Interviewer: What is the target?

Designer: A SnoaL-like domain-containing protein from Mycobacteriales, possibly just one domain of it. The binder is an antibody Fv. All structures and binding effects here are predictions, not experimental findings.

Interviewer: The target sequence is MLDGGMETLTEKYIDAVNNADLAGLIALFEPTATLSQKGRLYEGTDQIADFYRELWLPGPSAHEVERQFVDGNAVIVQFKAVSPTGEIRHAVDVFIVKGNLFESLEIYYR

The starting design is VH: EVQLVESGGGLVKPGGSLKLSCAASGFTFSDFVMSWVRQTPEKRLEWVAMILGSSGATYYPDSVKGRFTISRDNAKNTLYLQMSSLRSEDTAMYYCARGEIGIGFDYWGQGTLVTVSS VL: DIQMTQSPASQSASLGESVTITCLASQTTNKFLAWYQQKPGKSPQLLIYAADKLADGVPSRFSGSGSGTKFSFKISSLQAEDFVSYYCQQYNSLPWTFGGGTKLEIK

Predicted structure:
């Protein structure tokens, strides 16, 4: 994956979360990919899909990239997420990319 | 071909109970969020219950919370709605609906009529 | 809860004309708004999702637009089968809520 390809992949991720496009989001992950948050592990695209279904039930949040860093096959993205009611949260996503897809995502809230 | 077929509707007195069923076919049932949506005699549409595919988590609006229970049997491709403490305002056509959070309700059954009257 | 105000409640039009139906939300729904068609005696059918995307098999004379709190649904070149009822629905947050509906009648 070229560096520009990894940035394109994370741009597709932001677009999918901002549009609640679950199918488009899941297509960005390896079938065996993992997602982790606060010590919980979601293995495979089925479990990752359920994570986003539950996350989006109160409504999706608008994600605005603040900073992005690339180091090897890792992409680190800082977000400001604005909820449907105007609440602001800051998060850091750490993506590991293999080939053209995400192999893992670790989500950290401030 | 996606098909959703509801059954179990009927006439019931206030305070009574009724269990609706929805037989699903033509898709991998366990992959989808399923809901019940009702349409009143005044033609207003109201979402009344949702259940997730894998986790089985359930959600209800305040109008039916505590009185209605949605459930599913993924082995039988069947969705259920257990209704209790029924009121006249629960009179409606009840639709089984398949959905995805980002898409809304892409397939609906034909509906089953529930009438709550003395 | 997000209240959906759909207007008009009814609309008369002739074959071949265009009509526009609107929905106003009490709070933002971002782009998570759907439009359904309901023929008499039948269940609703999805026409538009994500405010402006056509569901599979829906003719291109149907279109949607808008975001946030203001949404429009347009039918161009009305056909006989289009004189039925239409509903908007937000799916931004639970409870998911519907507009009051619009009945389209032939002049």
């Amino acid at each position: 994956m070229l560096d520009g390809g990894m940035e394109t992949l994370t741009e597709k991720y932001i677009d999918a979360v901002n549009n609640a496009d679950l199918a488009g989001l899941i297509a960005l992950f390896e079938p065996t990919a993992t997602l982790s948050q606060k010590g919980r592990l979601y293995e495979g695209t089925d479990q990752i899909a359920d994570f986003y279904r539950e996350l989006w039930l109160p409504g999706p949040s608008a994600h605005e990239v603040e900073r992005q860093f690339v180091d090897g096959n890792a992409v680190i993205v800082q977000f400001k997420a604005v909820s449907p009611t105007g609440e602001i949260r800051h998060a850091v996503d750490v993506f590991i990319v293999k080939g053209n897809l995400f192999e893992s995502l670790e989500i950290y809230y401030r | 071909e996606v098909q959703l077929v509801e059954s179990g509707g009927g006439l019931v007195k206030p305070g009574g109970s009724l269990k609706l069923s929805c037989a699903a076919s033509g898709f991998t049932f366990s992959d989808f969020v399923m809901s019940w949506v009702r349409q009143t005699p005044e033609k207003r549409l109201e979402w009344v219950a949702m259940i997730l595919g894998s986790s089985g988590a359930t959600y209800y609006p305040d109008s039916v919370k505590g009185r209605f229970t949605i459930s599913r049997d993924n082995a039988k491709n069947t969705l259920y709605l257990q209704m209790s403490s029924l009121r006249s305002e629960d009179t409606a056509m009840y639709y089984c609906a398949r959905g995805e959070i980002g898409i809304g309700f892409d397939y609906w059954g034909q509906g089953t009529l529930v009438t709550v009257s003395s | 809860d997000i209240q959906m105000t759909q207007s008009p409640a009814s609309q008369s039009a002739s074959l071949g004309e265009s009509v526009t139906i609107t929905c106003l939300a009490s709070q933002t729904t971002n782009k998570f708004l759907a439009w359904y068609q309901q023929k008499p005696g039948k269940s609703p059918q999805l026409l538009i999702y994500a405010a402006d995307k056509l569901a599979d098999g829906v003719p291109s004379r149907f279109s949607g637009s808008g975001s946030g709190t203001k949404f429009s649904f347009k039918i161009s070149s009305l056909q006989a089968e289009d004189f039925v009822s239409y509903y908007c629905q937000q799916y931004n947050s639970l409870p998911w809520t519907f507009g009051g509906g619009t009945k389209l009648e032939i002049k």

Where does it sit?

Designer: On a helix bearing Arg53, Glu54, Trp56 and Leu57, the following loop from Pro58 to Pro60, and nearby Asn19 and Ala20. Binder residues always carry VH or VL, numbered sequentially along each chain; the rest are the target's. Each mutant is compared with the parent, the best design so far.

Interviewer: Does VH Glu100Trp disrupt association with the target?

Designer: Yes, predicted association is disrupted. In CDR-H3, VH Glu100 forms a salt bridge with Arg53. Tryptophan trades that charge for bulk, and the mutant has no reliable pose.

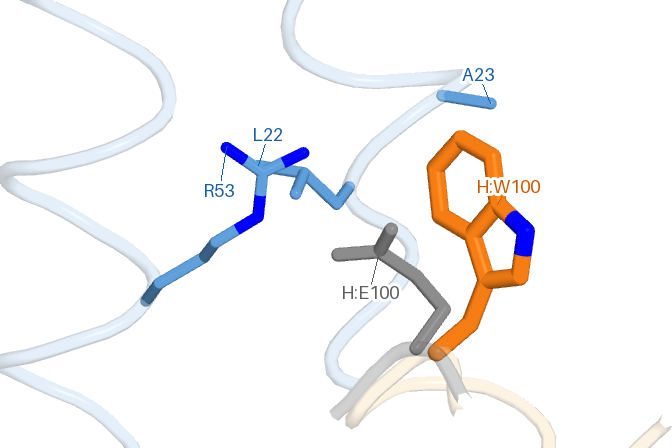
VH Glu100Trp overlaid on the parent's pose near Leu22, Ala23 and Arg53, with the old side chain gray, the new one orange and target residues blue. The close-ups each come from a single predicted structure, whose polar contacts are dashed; a bond that most other predictions lack is treated as absent in the text.

Interviewer: Could VH Val33Thr cost the binder some grip?

Designer: Yes, the modelled grip loosens. This CDR-H1 valine only grazes Arg53, and threonine leaves the placement uncertain. The two are similar in size, so the added polarity may be unwelcome.

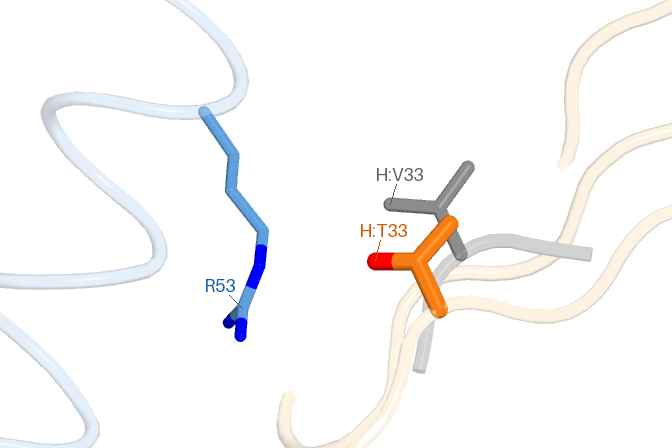
VH Val33Thr beside Arg53.

Interviewer: Is VH Gly102Asp + VL Asn92Asp predicted to be the better binder?

Designer: No, predicted worse. In the parent, VH Gly102 brushes Ala20, and VL Asn92 in CDR-L3 makes a backbone hydrogen bond with Gly59. The mutant has no dependable pose. Acids may suit these uncharged neighbours poorly, but either mutation could be responsible.

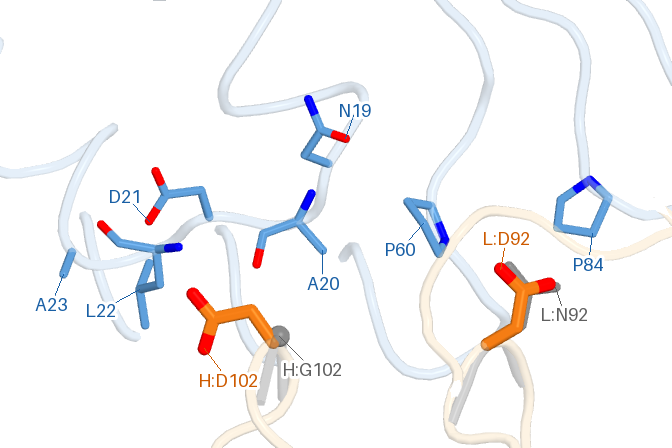
VH Gly102Asp + VL Asn92Asp overlaid on the parent's pose near Ala20, Asp21 and Pro60.

Interviewer: Evaluate the effect of VH Glu100Asn on affinity.

Designer: Predicted affinity decreases. Asparagine is polar but neutral, so it cannot keep the salt bridge, and no clear pose emerges. Together with the tryptophan result, this suggests Arg53 needs an opposing charge.

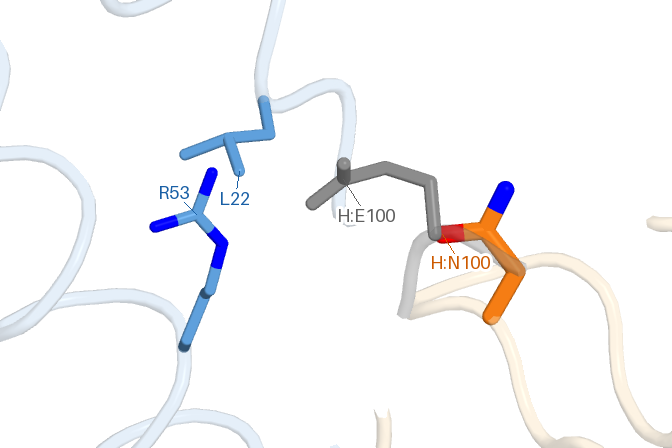
VH Glu100Asn near Leu22 and Arg53.

Interviewer: Does VH Val33Asp + VL Ser93Trp disrupt association?

Designer: Yes, in the prediction it does. VH Val33 lies at the edge of Arg53 and VL Ser93 rests on Pro58; their replacements yield no trustworthy pose. The new charge, the new bulk or both could be at fault.

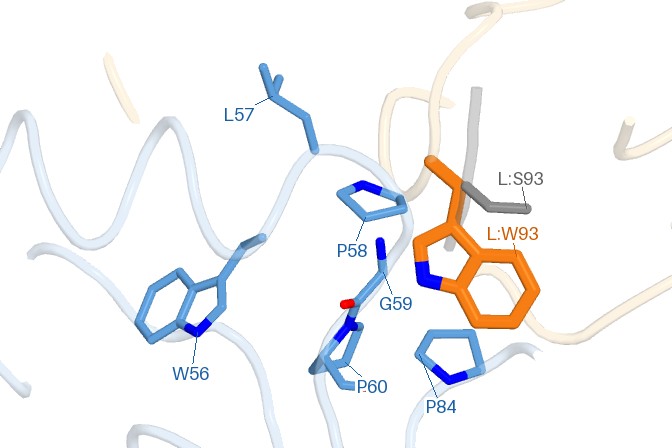
VL Ser93Trp near Leu57, Pro58 and Gly59.

Interviewer: Could VH Ser55Gly weaken the grip?

Designer: Yes, the computed grip slackens. This CDR-H2 serine only skims Asp50 and Glu54, yet without it the pose is unresolved. Glycine may make the loop too flexible, or the hydroxyl may be useful beside those acids.

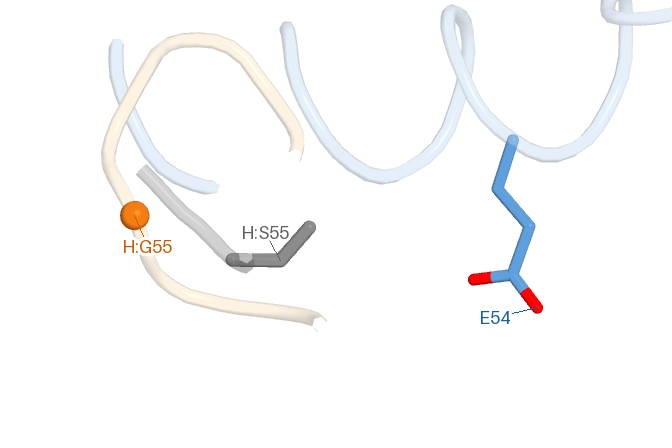
VH Ser55Gly beside Glu54.

Interviewer: Is VH Tyr59Phe expected to bind better?

Designer: No, predicted worse. This CDR-H2 tyrosine lies against Leu57. Phenylalanine keeps the ring and drops only the hydroxyl, yet finds no secure pose. The Leu57 contact alone doesn't explain that.

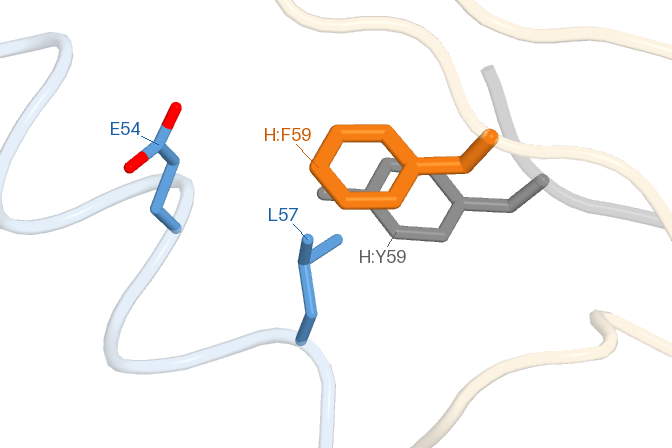
VH Tyr59Phe near Glu54 and Leu57.

Interviewer: How does VH Ile101Val + VL Asn92Leu affect affinity?

Designer: Predicted affinity increases, and this becomes the parent. The smaller VH Val101 keeps Trp56 and Leu57 but loses Arg53. VL Leu92 exchanges the backbone bond to Gly59 for packing against Pro60 and Pro84, whose nonpolar rings plausibly suit leucine. Neither mutation can be credited alone. The gain comes despite VH Asp31 now lying near the like-charged Asp46.

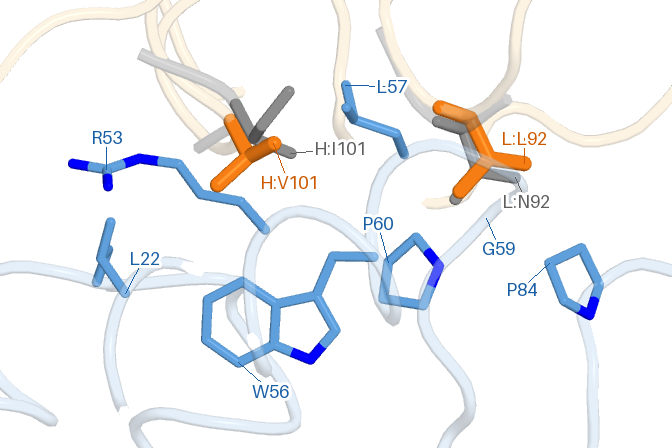
VH Ile101Val + VL Asn92Leu near Trp56, Leu57, Pro60 and Pro84.

Interviewer: Does VL Lys31Gly disrupt association?

Designer: No, predicted association is essentially unaffected, and the parent stays. Neither residue at this CDR-L1 position keeps steady contact with the target, so the lysine seems dispensable.

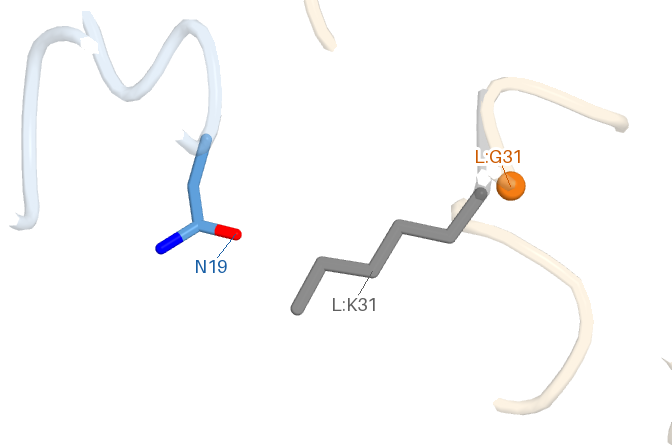
VL Lys31Gly near Asn19.

Interviewer: Could VL Lys31Tyr + VL Ser93Asn cost some grip?

Designer: Yes, the modelled grip loosens. VL Tyr31 reaches Asn19, which the lysine did not, packing and hydrogen bonding there. VL Asn93 replaces the serine's glancing contacts with packing on Pro58 and a hydrogen bond to its backbone. These added contacts don't account for the decline.

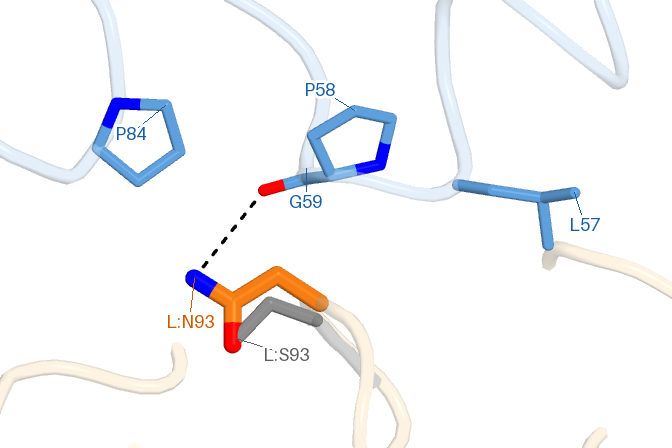
VL Ser93Asn near Leu57, Pro58, Gly59 and Pro84.

Interviewer: Is VL Lys31Trp predicted to be the better binder?

Designer: No, predicted far worse. The lysine has no lasting contact to lose, yet tryptophan leaves no credible pose. Since glycine is tolerated and the tyrosine-containing mutant also declines, large rings may crowd this edge.

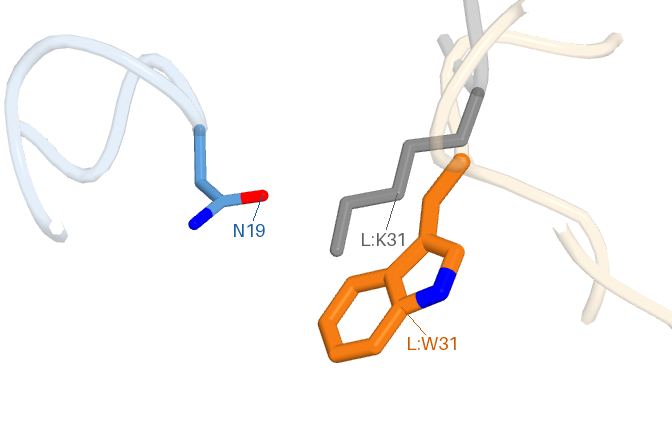
VL Lys31Trp near Asn19.

Interviewer: Evaluate the effect of VH Gly53Pro on affinity.

Designer: Predicted affinity increases, making this the parent. The glycine has no steady contact, whereas proline nestles against Glu54 and Leu57 and may stiffen CDR-H2. The pose shifts: VH Val33 meets Leu57, VH Met50 moves from Leu57 to Pro58, and VH Leu52 leaves Arg53 and gains Pro58. VH Asp31 also escapes Asp46.

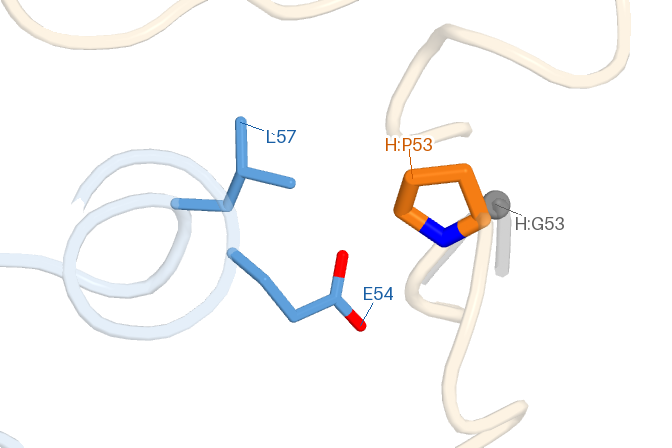
VH Gly53Pro near Glu54 and Leu57, with the earlier binder overlaid on the new pose.

Interviewer: Does VH Leu52Phe + VL Leu94Phe disrupt association?

Designer: Yes, predicted association is severely disrupted. VH Leu52 fits against Glu54, Leu57 and Pro58, while VL Leu94 makes a backbone hydrogen bond with Pro84. With both phenylalanines, no convincing pose remains. One or both rings may be too bulky.

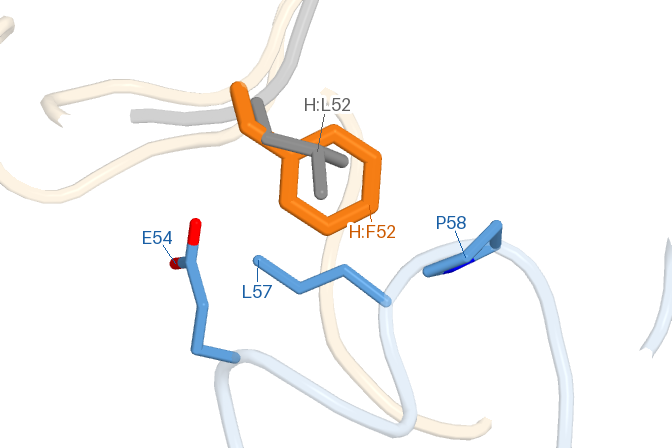
VH Leu52Phe overlaid on the parent's pose near Glu54, Leu57 and Pro58.

Interviewer: Could VH Leu52Phe + VL Ser93Tyr loosen the grip?

Designer: Yes, the computed grip loosens. VH Phe52 gains Asp50 and Arg53 but loses Pro58, and VL Tyr93 covers Pro58 and Thr85 where serine just grazed Pro84. The binder shifts, pulling VH Val33 and VH Pro53 off Leu57 and returning VH Asp31 toward Asp46. Added bulk may displace it, though I can't separate the two mutations.

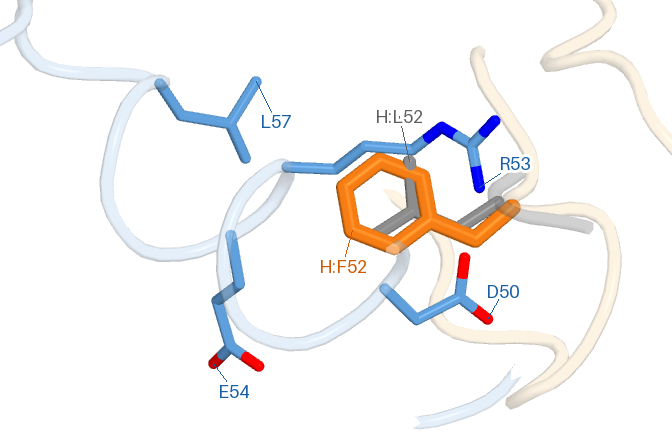
VH Leu52Phe near Asp50, Arg53, Glu54 and Leu57, with the parent overlaid on the new pose.

Interviewer: Is VH Tyr59Arg expected to bind better?

Designer: No, predicted comparable, so the parent stays. Arginine gives up the tyrosine's packing on Pro58 and Thr85 for a salt bridge with Glu54 and contact with Leu57. The pose shifts, VH Asp31 loses its backbone bond to Arg53, and VH Val33 leaves Leu57. Gains and losses seem to cancel.

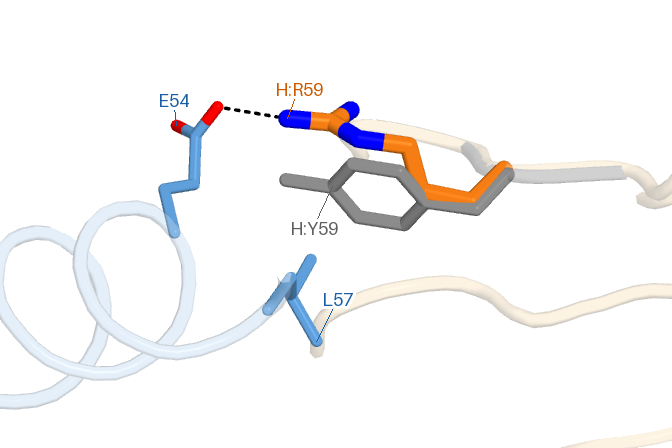
VH Tyr59Arg near Glu54 and Leu57, with the parent overlaid on the new pose.

Interviewer: What does VH Val101Pro do to affinity?

Designer: It has no discernible effect on predicted affinity, and isn't kept. In this parent, the valine touches Arg53, Trp56 and Leu57; proline retains the first two in a shifted pose. Another compact nonpolar residue apparently serves about as well.

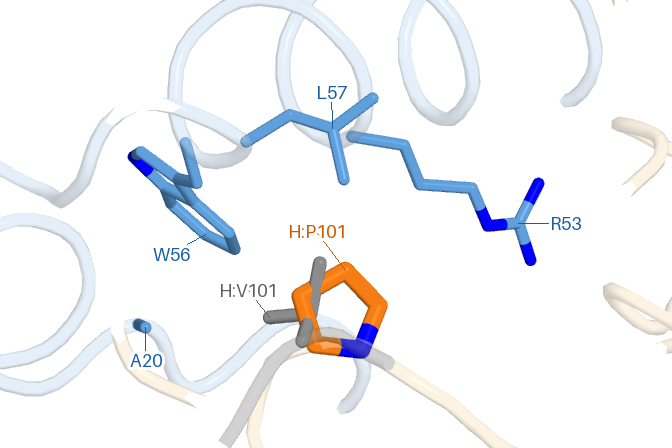
VH Val101Pro near Ala20, Arg53, Trp56 and Leu57.

Interviewer: Does VH Val33Ala disrupt association?

Designer: No, predicted association is strongly promoted, and the mutation is kept. Alanine touches Leu57 just as valine does, and VL Leu94 gains packing on Pro58. The smaller side chain may let the binder settle more snugly. A nonpolar preference would also fit the threonine and aspartate mutants, though those come from an earlier parent.

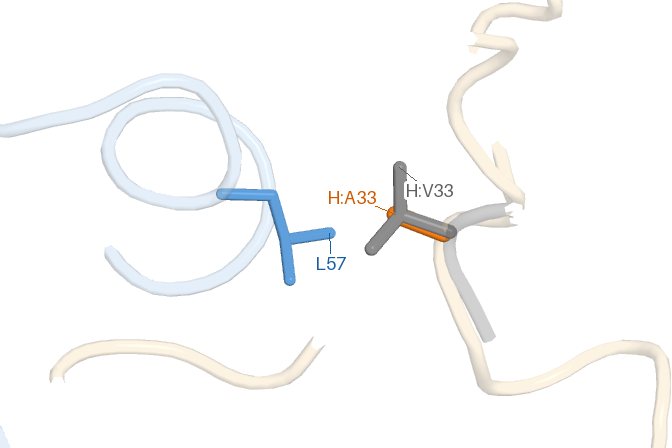
VH Val33Ala beside Leu57.

Interviewer: Which design is best overall?

Designer: The one carrying VH Val33Ala + VH Gly53Pro + VH Ile101Val + VL Asn92Leu. It is predicted to bind far better than the start, with a confidently modelled interface.

Its sequence is VH: EVQLVESGGGLVKPGGSLKLSCAASGFTFSDFAMSWVRQTPEKRLEWVAMILPSSGATYYPDSVKGRFTISRDNAKNTLYLQMSSLRSEDTAMYYCARGEVGIGFDYWGQGTLVTVSS VL: DIQMTQSPASQSASLGESVTITCLASQTTNKFLAWYQQKPGKSPQLLIYAADKLADGVPSRFSGSGSGTKFSFKISSLQAEDFVSYYCQQYLSLPWTFGGGTKLEIK

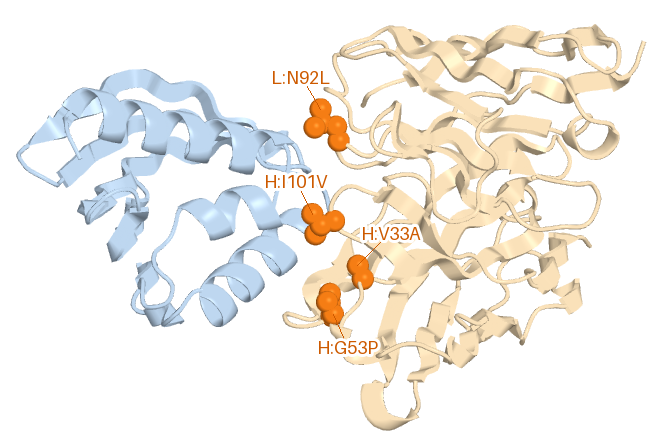
The final complex, with the target pale blue, the binder pale orange and side chains that differ from the start as orange spheres.

Interviewer: What does this target want from a binder?

Designer: The predictions favor compact nonpolar side chains around Leu57 and Pro58. VH Ala33, VH Leu52, VH Pro53 and VH Val101 surround Leu57, while VH Met50, VH Tyr59, VL Leu94 and VL Trp96 enclose Pro58. VL Phe32 and VL Leu92 cover Pro60.

They also favor matched polar partners: acidic VH Glu100 for Arg53, VH Ser54 and VH Ser55 hydrogen bonding with Glu54, and VL Asn30 with Asn18 and Asn19.

They argue against removing the charge at VH 100, glycine at VH 55, phenylalanine at VH 59, polarity at VH 33 and large rings at VL 31. Enlarging VH 52, VL 93 or VL 94 also looks unfavorable, as do acids at VH 102 and VL 92, though that evidence comes only from paired mutations.